The binder, a nanobody, covers a mostly helical patch on a response regulator receiver domain-containing protein from Pedobacter. The patch combines hydrophobic side chains with a few polar and charged ones.

Target sequence: MMKALVADDEQIIRFGLKLVLKSLWPDIIVSEAQTLDGVADLISTNDFNLAILDINMPGSSGLENLIEFSLQNTTVIIFSGYEKTSSRIESLKQAGVDEFIFKDASVAEIKVALVSHF

Starting nanobody: QVKLEESGGGLVQAGGSLRLSCAASGSLDSLDDMGWFRQAPGKEREFVADIVVSTLKTYYADSVKGRFTIYRDNYKNTVYLQMNSLKPEDTAVYYCNAVSLSSQEVYWGQGTQVTVSS

Residues are numbered sequentially along each chain, not by an antibody scheme. Every structure and binding outcome here is a prediction, with no affinity measurement behind it.

## Step 1: V52T

Binder V52, in CDR2, rests against target S106. With threonine there, predicted binding is improved, and this becomes the running best. T52 hydrogen-bonds to S106, so the likely benefit is a hydroxyl added with little change in shape.

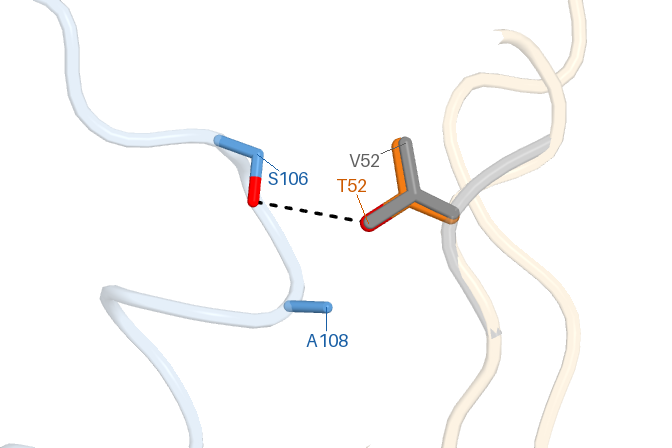
V52T beside target S106 and A108, with the old side chain gray, the new one orange and target residues blue. The close-ups each come from a single predicted structure, whose polar contacts are dashed; the text follows the consensus of the predictions, so the two can differ.

## Step 2: N97L+V106A

In CDR3, N97 hydrogen-bonds to target K111, while binder V106 lies against target L19 and S23. The modelled interaction gets much weaker, and no reliable pose emerges. Leucine cannot make that hydrogen bond and alanine offers less hydrophobic surface; either could be responsible.

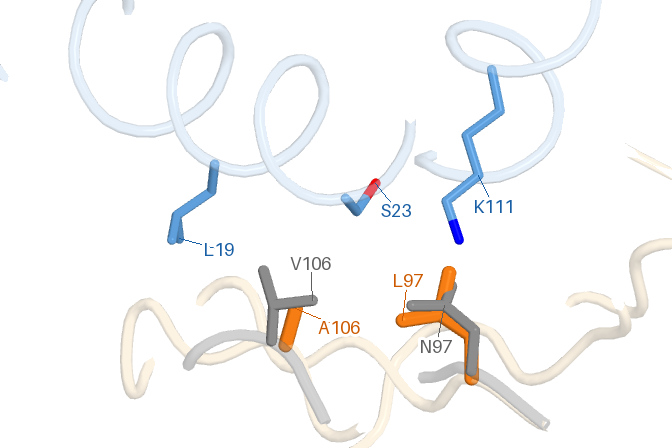
N97L+V106A laid onto the earlier design's pose, with target L19, S23 and K111.

## Step 3: D32W+Y59G

CDR1's D32 touches target V107. Y59, in CDR2, lies across target A108, E109 and V112 and hydrogen-bonds to E109. This variant is a far poorer predicted binder and cannot be placed with confidence. Removing the tyrosine ring plausibly costs a broad contact, though the bulky tryptophan may also interfere.

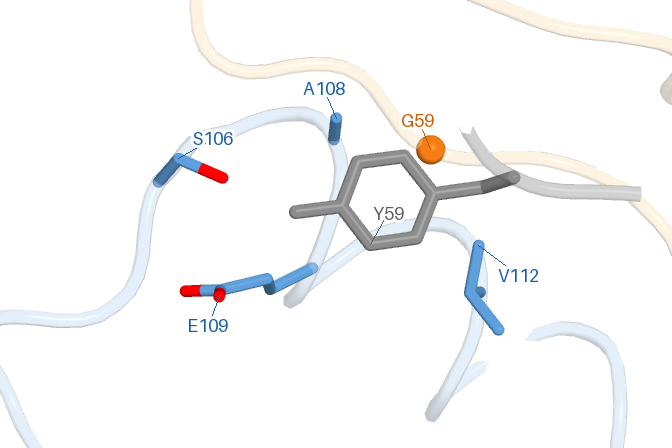
Y59G with target S106, A108, E109 and V112.

## Step 4: D33S

Binder D33 sits against target V107 and forms a salt bridge with target K111. Predicted binding is sharply reduced, leaving the pose uncertain. Serine is shorter and uncharged, and this lone substitution suggests that a well-placed carboxylate facing K111 anchors the interface.

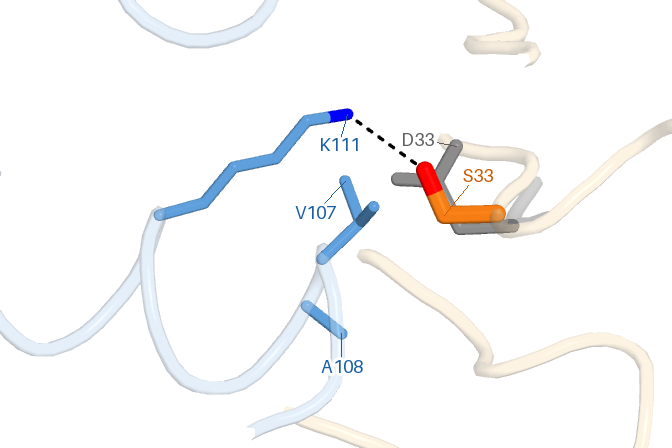
D33S with target V107, A108 and K111.

## Step 5: E105L+V106S

Binder E105 only grazes target L19, whereas its neighbor V106 packs against target L19 and S23. The modelled interaction gets weaker. L105 remains peripheral, and the new serine hardly reaches either target residue. Binder V99 picks up L19, but binder D50 loses its salt bridge to target K111 and binder W108 leaves S23. Reduced hydrophobic cover from position 106 is a plausible cause.

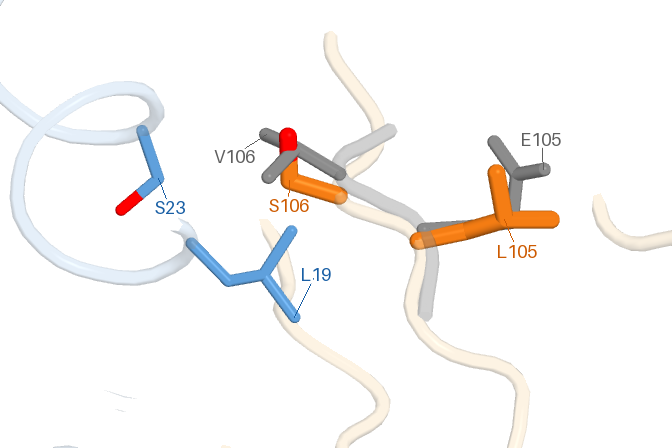
E105L+V106S with target L19 and S23.

## Step 6: V99P

V99, in CDR3, contacts target V107. The proline version is a much poorer predicted binder, with no dependable pose. Proline restricts the backbone and removes its amide hydrogen, which may distort the loop as well as disturb the valine-to-valine contact.

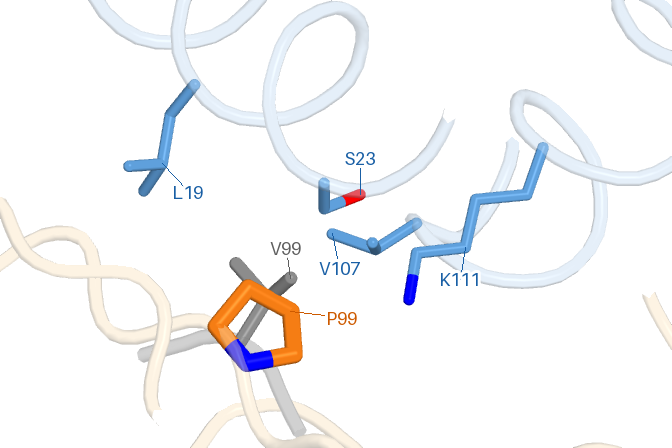
V99P with target L19, S23, V107 and K111.

## Step 7: D32N+M34V

Binder D32 leans on target V107, and binder M34 has no consistent target contact. The modelled interaction gets stronger, so both substitutions join T52 in the running best. N32 still touches V107, and V34 stays out of the interface. Binder K57 gains a salt bridge to target E109, while binder D50 loses its bridge to target K111 and binder L101 leaves target G16. A neutral amide may suit the hydrophobic V107 better, or V34 may reposition the loop; the pair does not separate these effects.

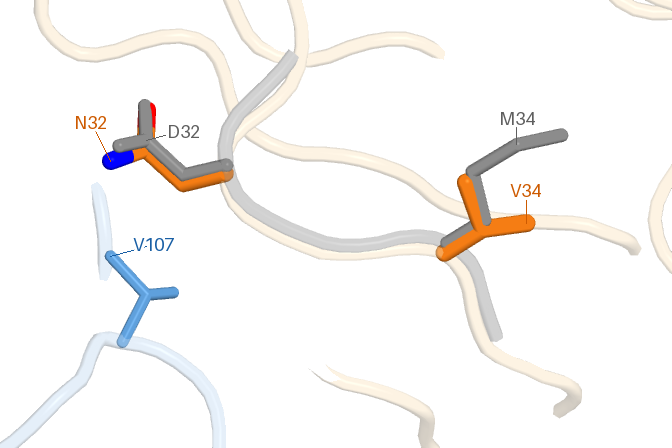
D32N+M34V with target V107.

## Step 8: S100N

S100, in CDR3, only brushes target L19. With asparagine, predicted binding is reduced. N100 is just as marginal at the interface, so the contacts do not explain the loss.

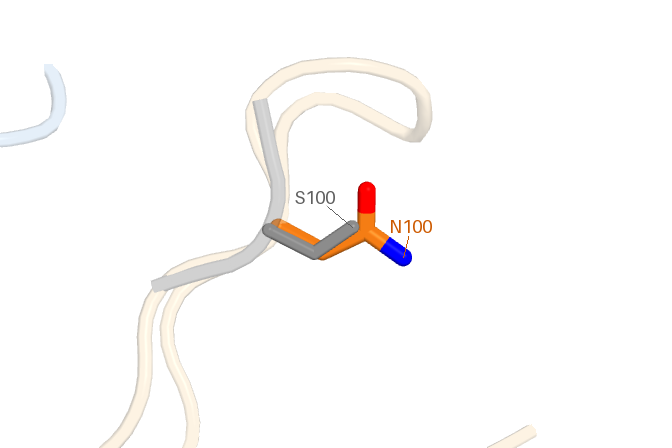
S100N, with no target residue near enough to be drawn.

## Step 9: D33G+T52V

Binder D33 contacts target V107 and pairs with K111; in the running best, T52 only skims target S106 and A108. The modelled interaction gets far weaker, without a trustworthy pose. Losing the carboxylate is the likelier cause, given step 4, although the return to valine also undoes step 1.

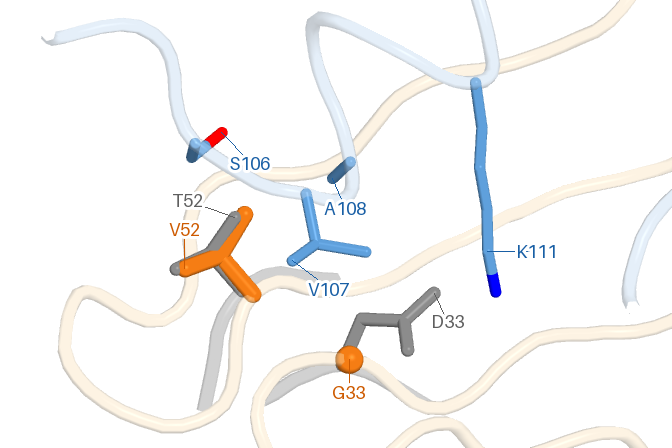
D33G+T52V with target S106, V107, A108 and K111.

## Step 10: D50S+Y59L

Binder D50 rests on target A108, and binder Y59 spans target A108, E109 and V112. Predicted binding is greatly reduced, and no clear placement is found. Leucine has neither the flat ring nor the hydroxyl that bonds to E109, which may matter, but D50S could contribute.

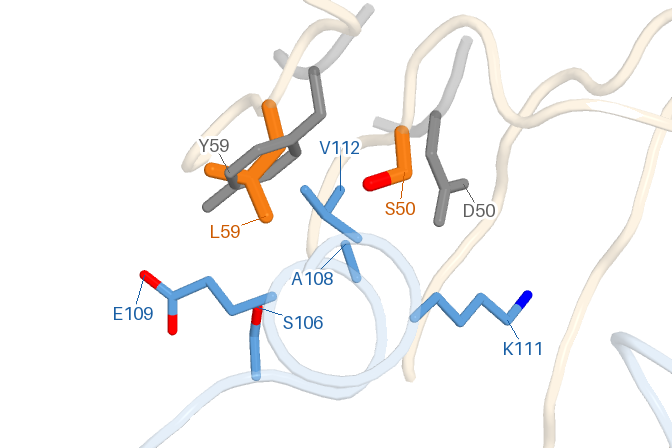
D50S+Y59L with target S106, A108, E109, K111 and V112.

## Step 11: N32D+S100G

Binder N32 touches target V107, and binder S100 is barely within reach of target L19. The result is a far poorer predicted binder whose pose is unresolved. Earlier designs bind in the model with D32, so glycine loosening CDR3 is a reasonable suspicion, though the restored charge may add to the loss.

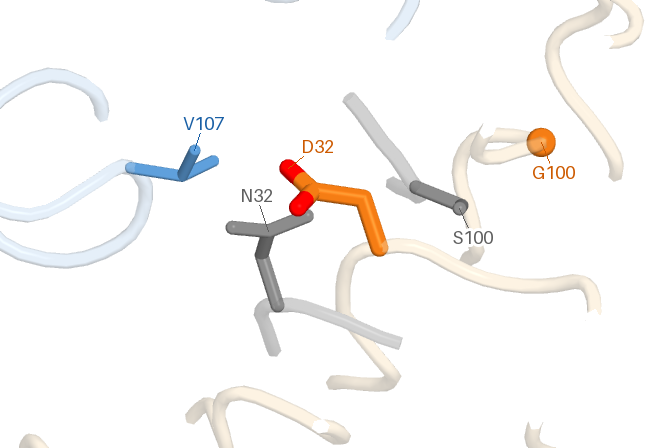
N32D+S100G with target V107.

## Step 12: T52I+N97D

Binder T52 lightly touches target S106 and A108, while binder N97 hydrogen-bonds to target K111. The modelled interaction gets much weaker. The nanobody adopts a different pose, with I52 against target E64 and D97 packing on target S87 and hydrogen-bonding to its side chain and backbone. Aspartate might seem a natural partner for K111, but it could crowd the negative charge of binder D33 and D50. Isoleucine's extra bulk is another possible cause.

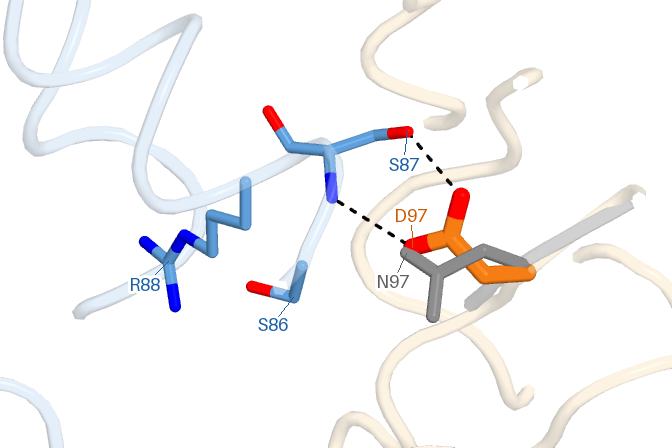
N97D in superimposed binder models, with target S86, S87 and R88.

## Step 13: D33A+Y59F

Binder D33 supplies the salt bridge to target K111, and binder Y59 the hydrogen bond to target E109. Predicted binding is heavily reduced, with no convincing pose. Both polar links become impossible. Since changing D33 alone can do comparable damage, this says little about whether phenylalanine would be tolerated.

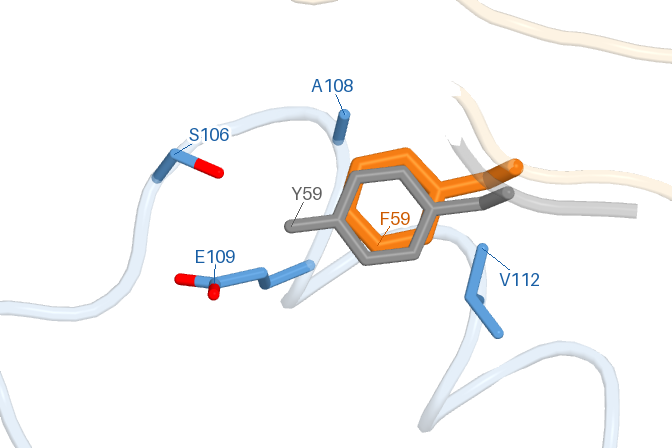
Y59F with target S106, A108, E109 and V112.

## Step 14: D33E+T52S

Binder D33 meets target V107 and K111, and binder T52 sits at the edge of target S106 and A108. Conservative as both substitutions are, the variant is a much poorer predicted binder and lacks a reliable pose. Glutamate keeps the charge but may carry it too far; the methyl lost at position 52 could also count.

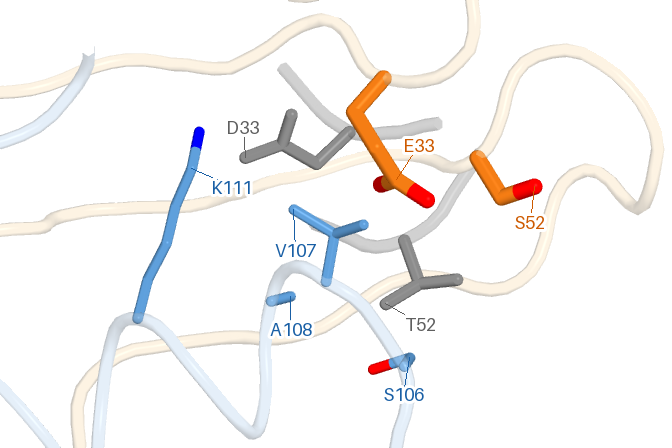
D33E+T52S with target S106, V107, A108 and K111.

## Step 15: D33E+V99G

Binder D33 and V99 both touch target V107, with D33 also bridging to K111. The modelled interaction gets far weaker, and the placement is uncertain. A second loss with glutamate fits a need for aspartate's shorter reach, but glycine also removes a hydrophobic contact and may loosen CDR3.

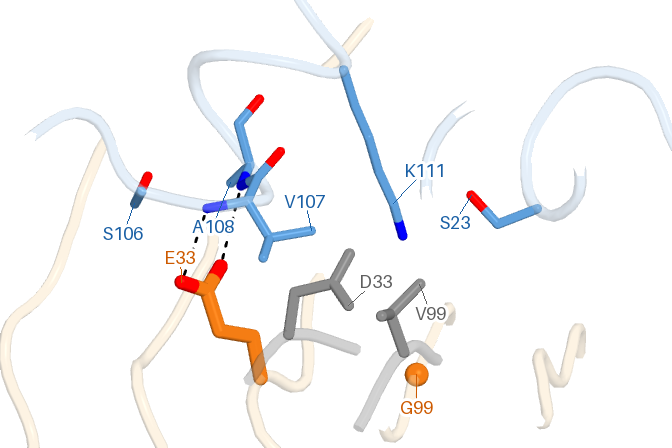
D33E+V99G with target S23, S106, V107, A108 and K111.

## Step 16: Q104K+V106N

Binder Q104 lies against target F15, and binder V106 against target L19 and S23. This pair makes a poorer predicted binder. K104 keeps the F15 contact, but N106 holds only S23, and binder V99 now touches L19. As in step 5, a polar residue at binder position 106 seems ill suited to the leucine, although the added lysine may share the blame.

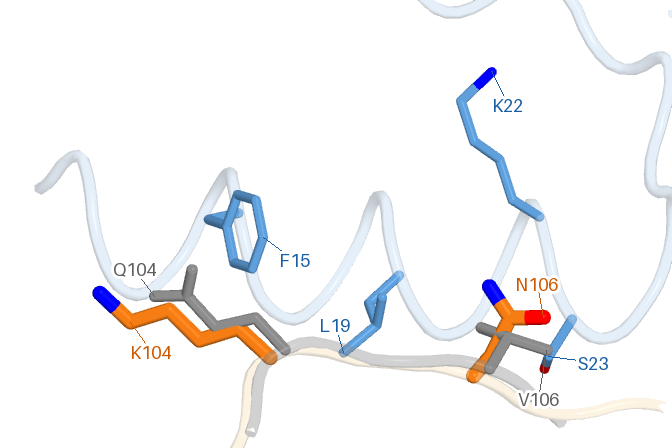
Q104K+V106N with target F15, L19, K22 and S23.

## Step 17: D50T

Binder D50 contacts target A108. With threonine, predicted binding is essentially unchanged, and the running best stays as it is. T50 still rests on A108, though binder D33 loses its contact with target V107. D50 already lacks its salt bridge in the running best, which may be why its charge is dispensable.

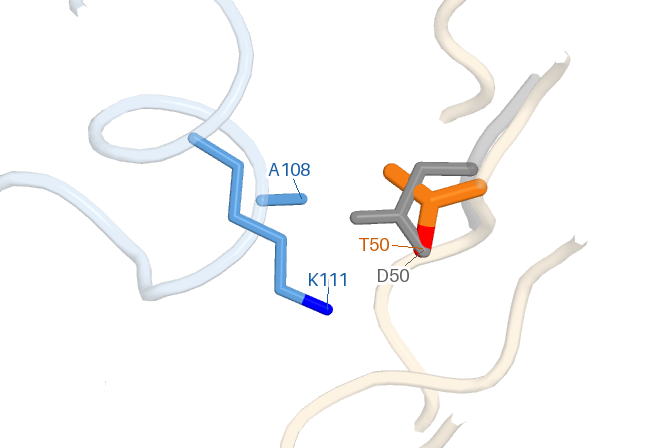
D50T with target A108 and K111.

## What this target wants

The overall best is the design from step 7, carrying V52T+D32N+M34V. It is a far better predicted binder than the start, with a confidently modelled interface.

Final sequence: QVKLEESGGGLVQAGGSLRLSCAASGSLDSLNDVGWFRQAPGKEREFVADITVSTLKTYYADSVKGRFTIYRDNYKNTVYLQMNSLKPEDTAVYYCNAVSLSSQEVYWGQGTQVTVSS

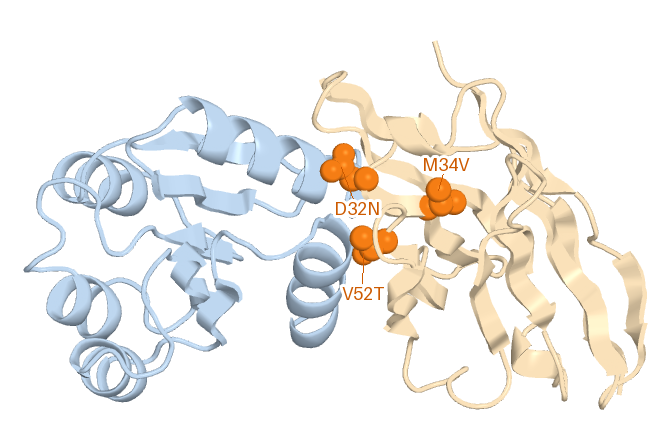
The whole final complex, with the target pale blue, the binder pale orange and side chains that differ from the start as orange spheres.

The predictions favor a short acidic side chain at binder position 33, paired with target K111 and supported by the neutral amide of binder N97. They favor tyrosine at binder position 59 across target A108, E109 and V112, with binder K57 offering E109 a positive charge. Threonine is preferred to valine at binder position 52, near target S106, and N32 with V34 is favored as a pair. Binder position 50 accepts aspartate or threonine.

Hydrophobic contacts complete the modelled interface: binder V99 and L101 on target V107, binder V106 on target L19 and S23, and the framework's F37 on target L24 and F47 on target V112 and V115. Binder Q104 rests on target F15.

The clearest things to avoid, each tested alone, are serine at binder position 33, proline at 99 and asparagine at 100. The predictions also disfavor other replacements of D33, changes to Y59 or N97, glycine at 99 or 100, and smaller or polar residues at binder position 106, though that evidence comes only from paired substitutions.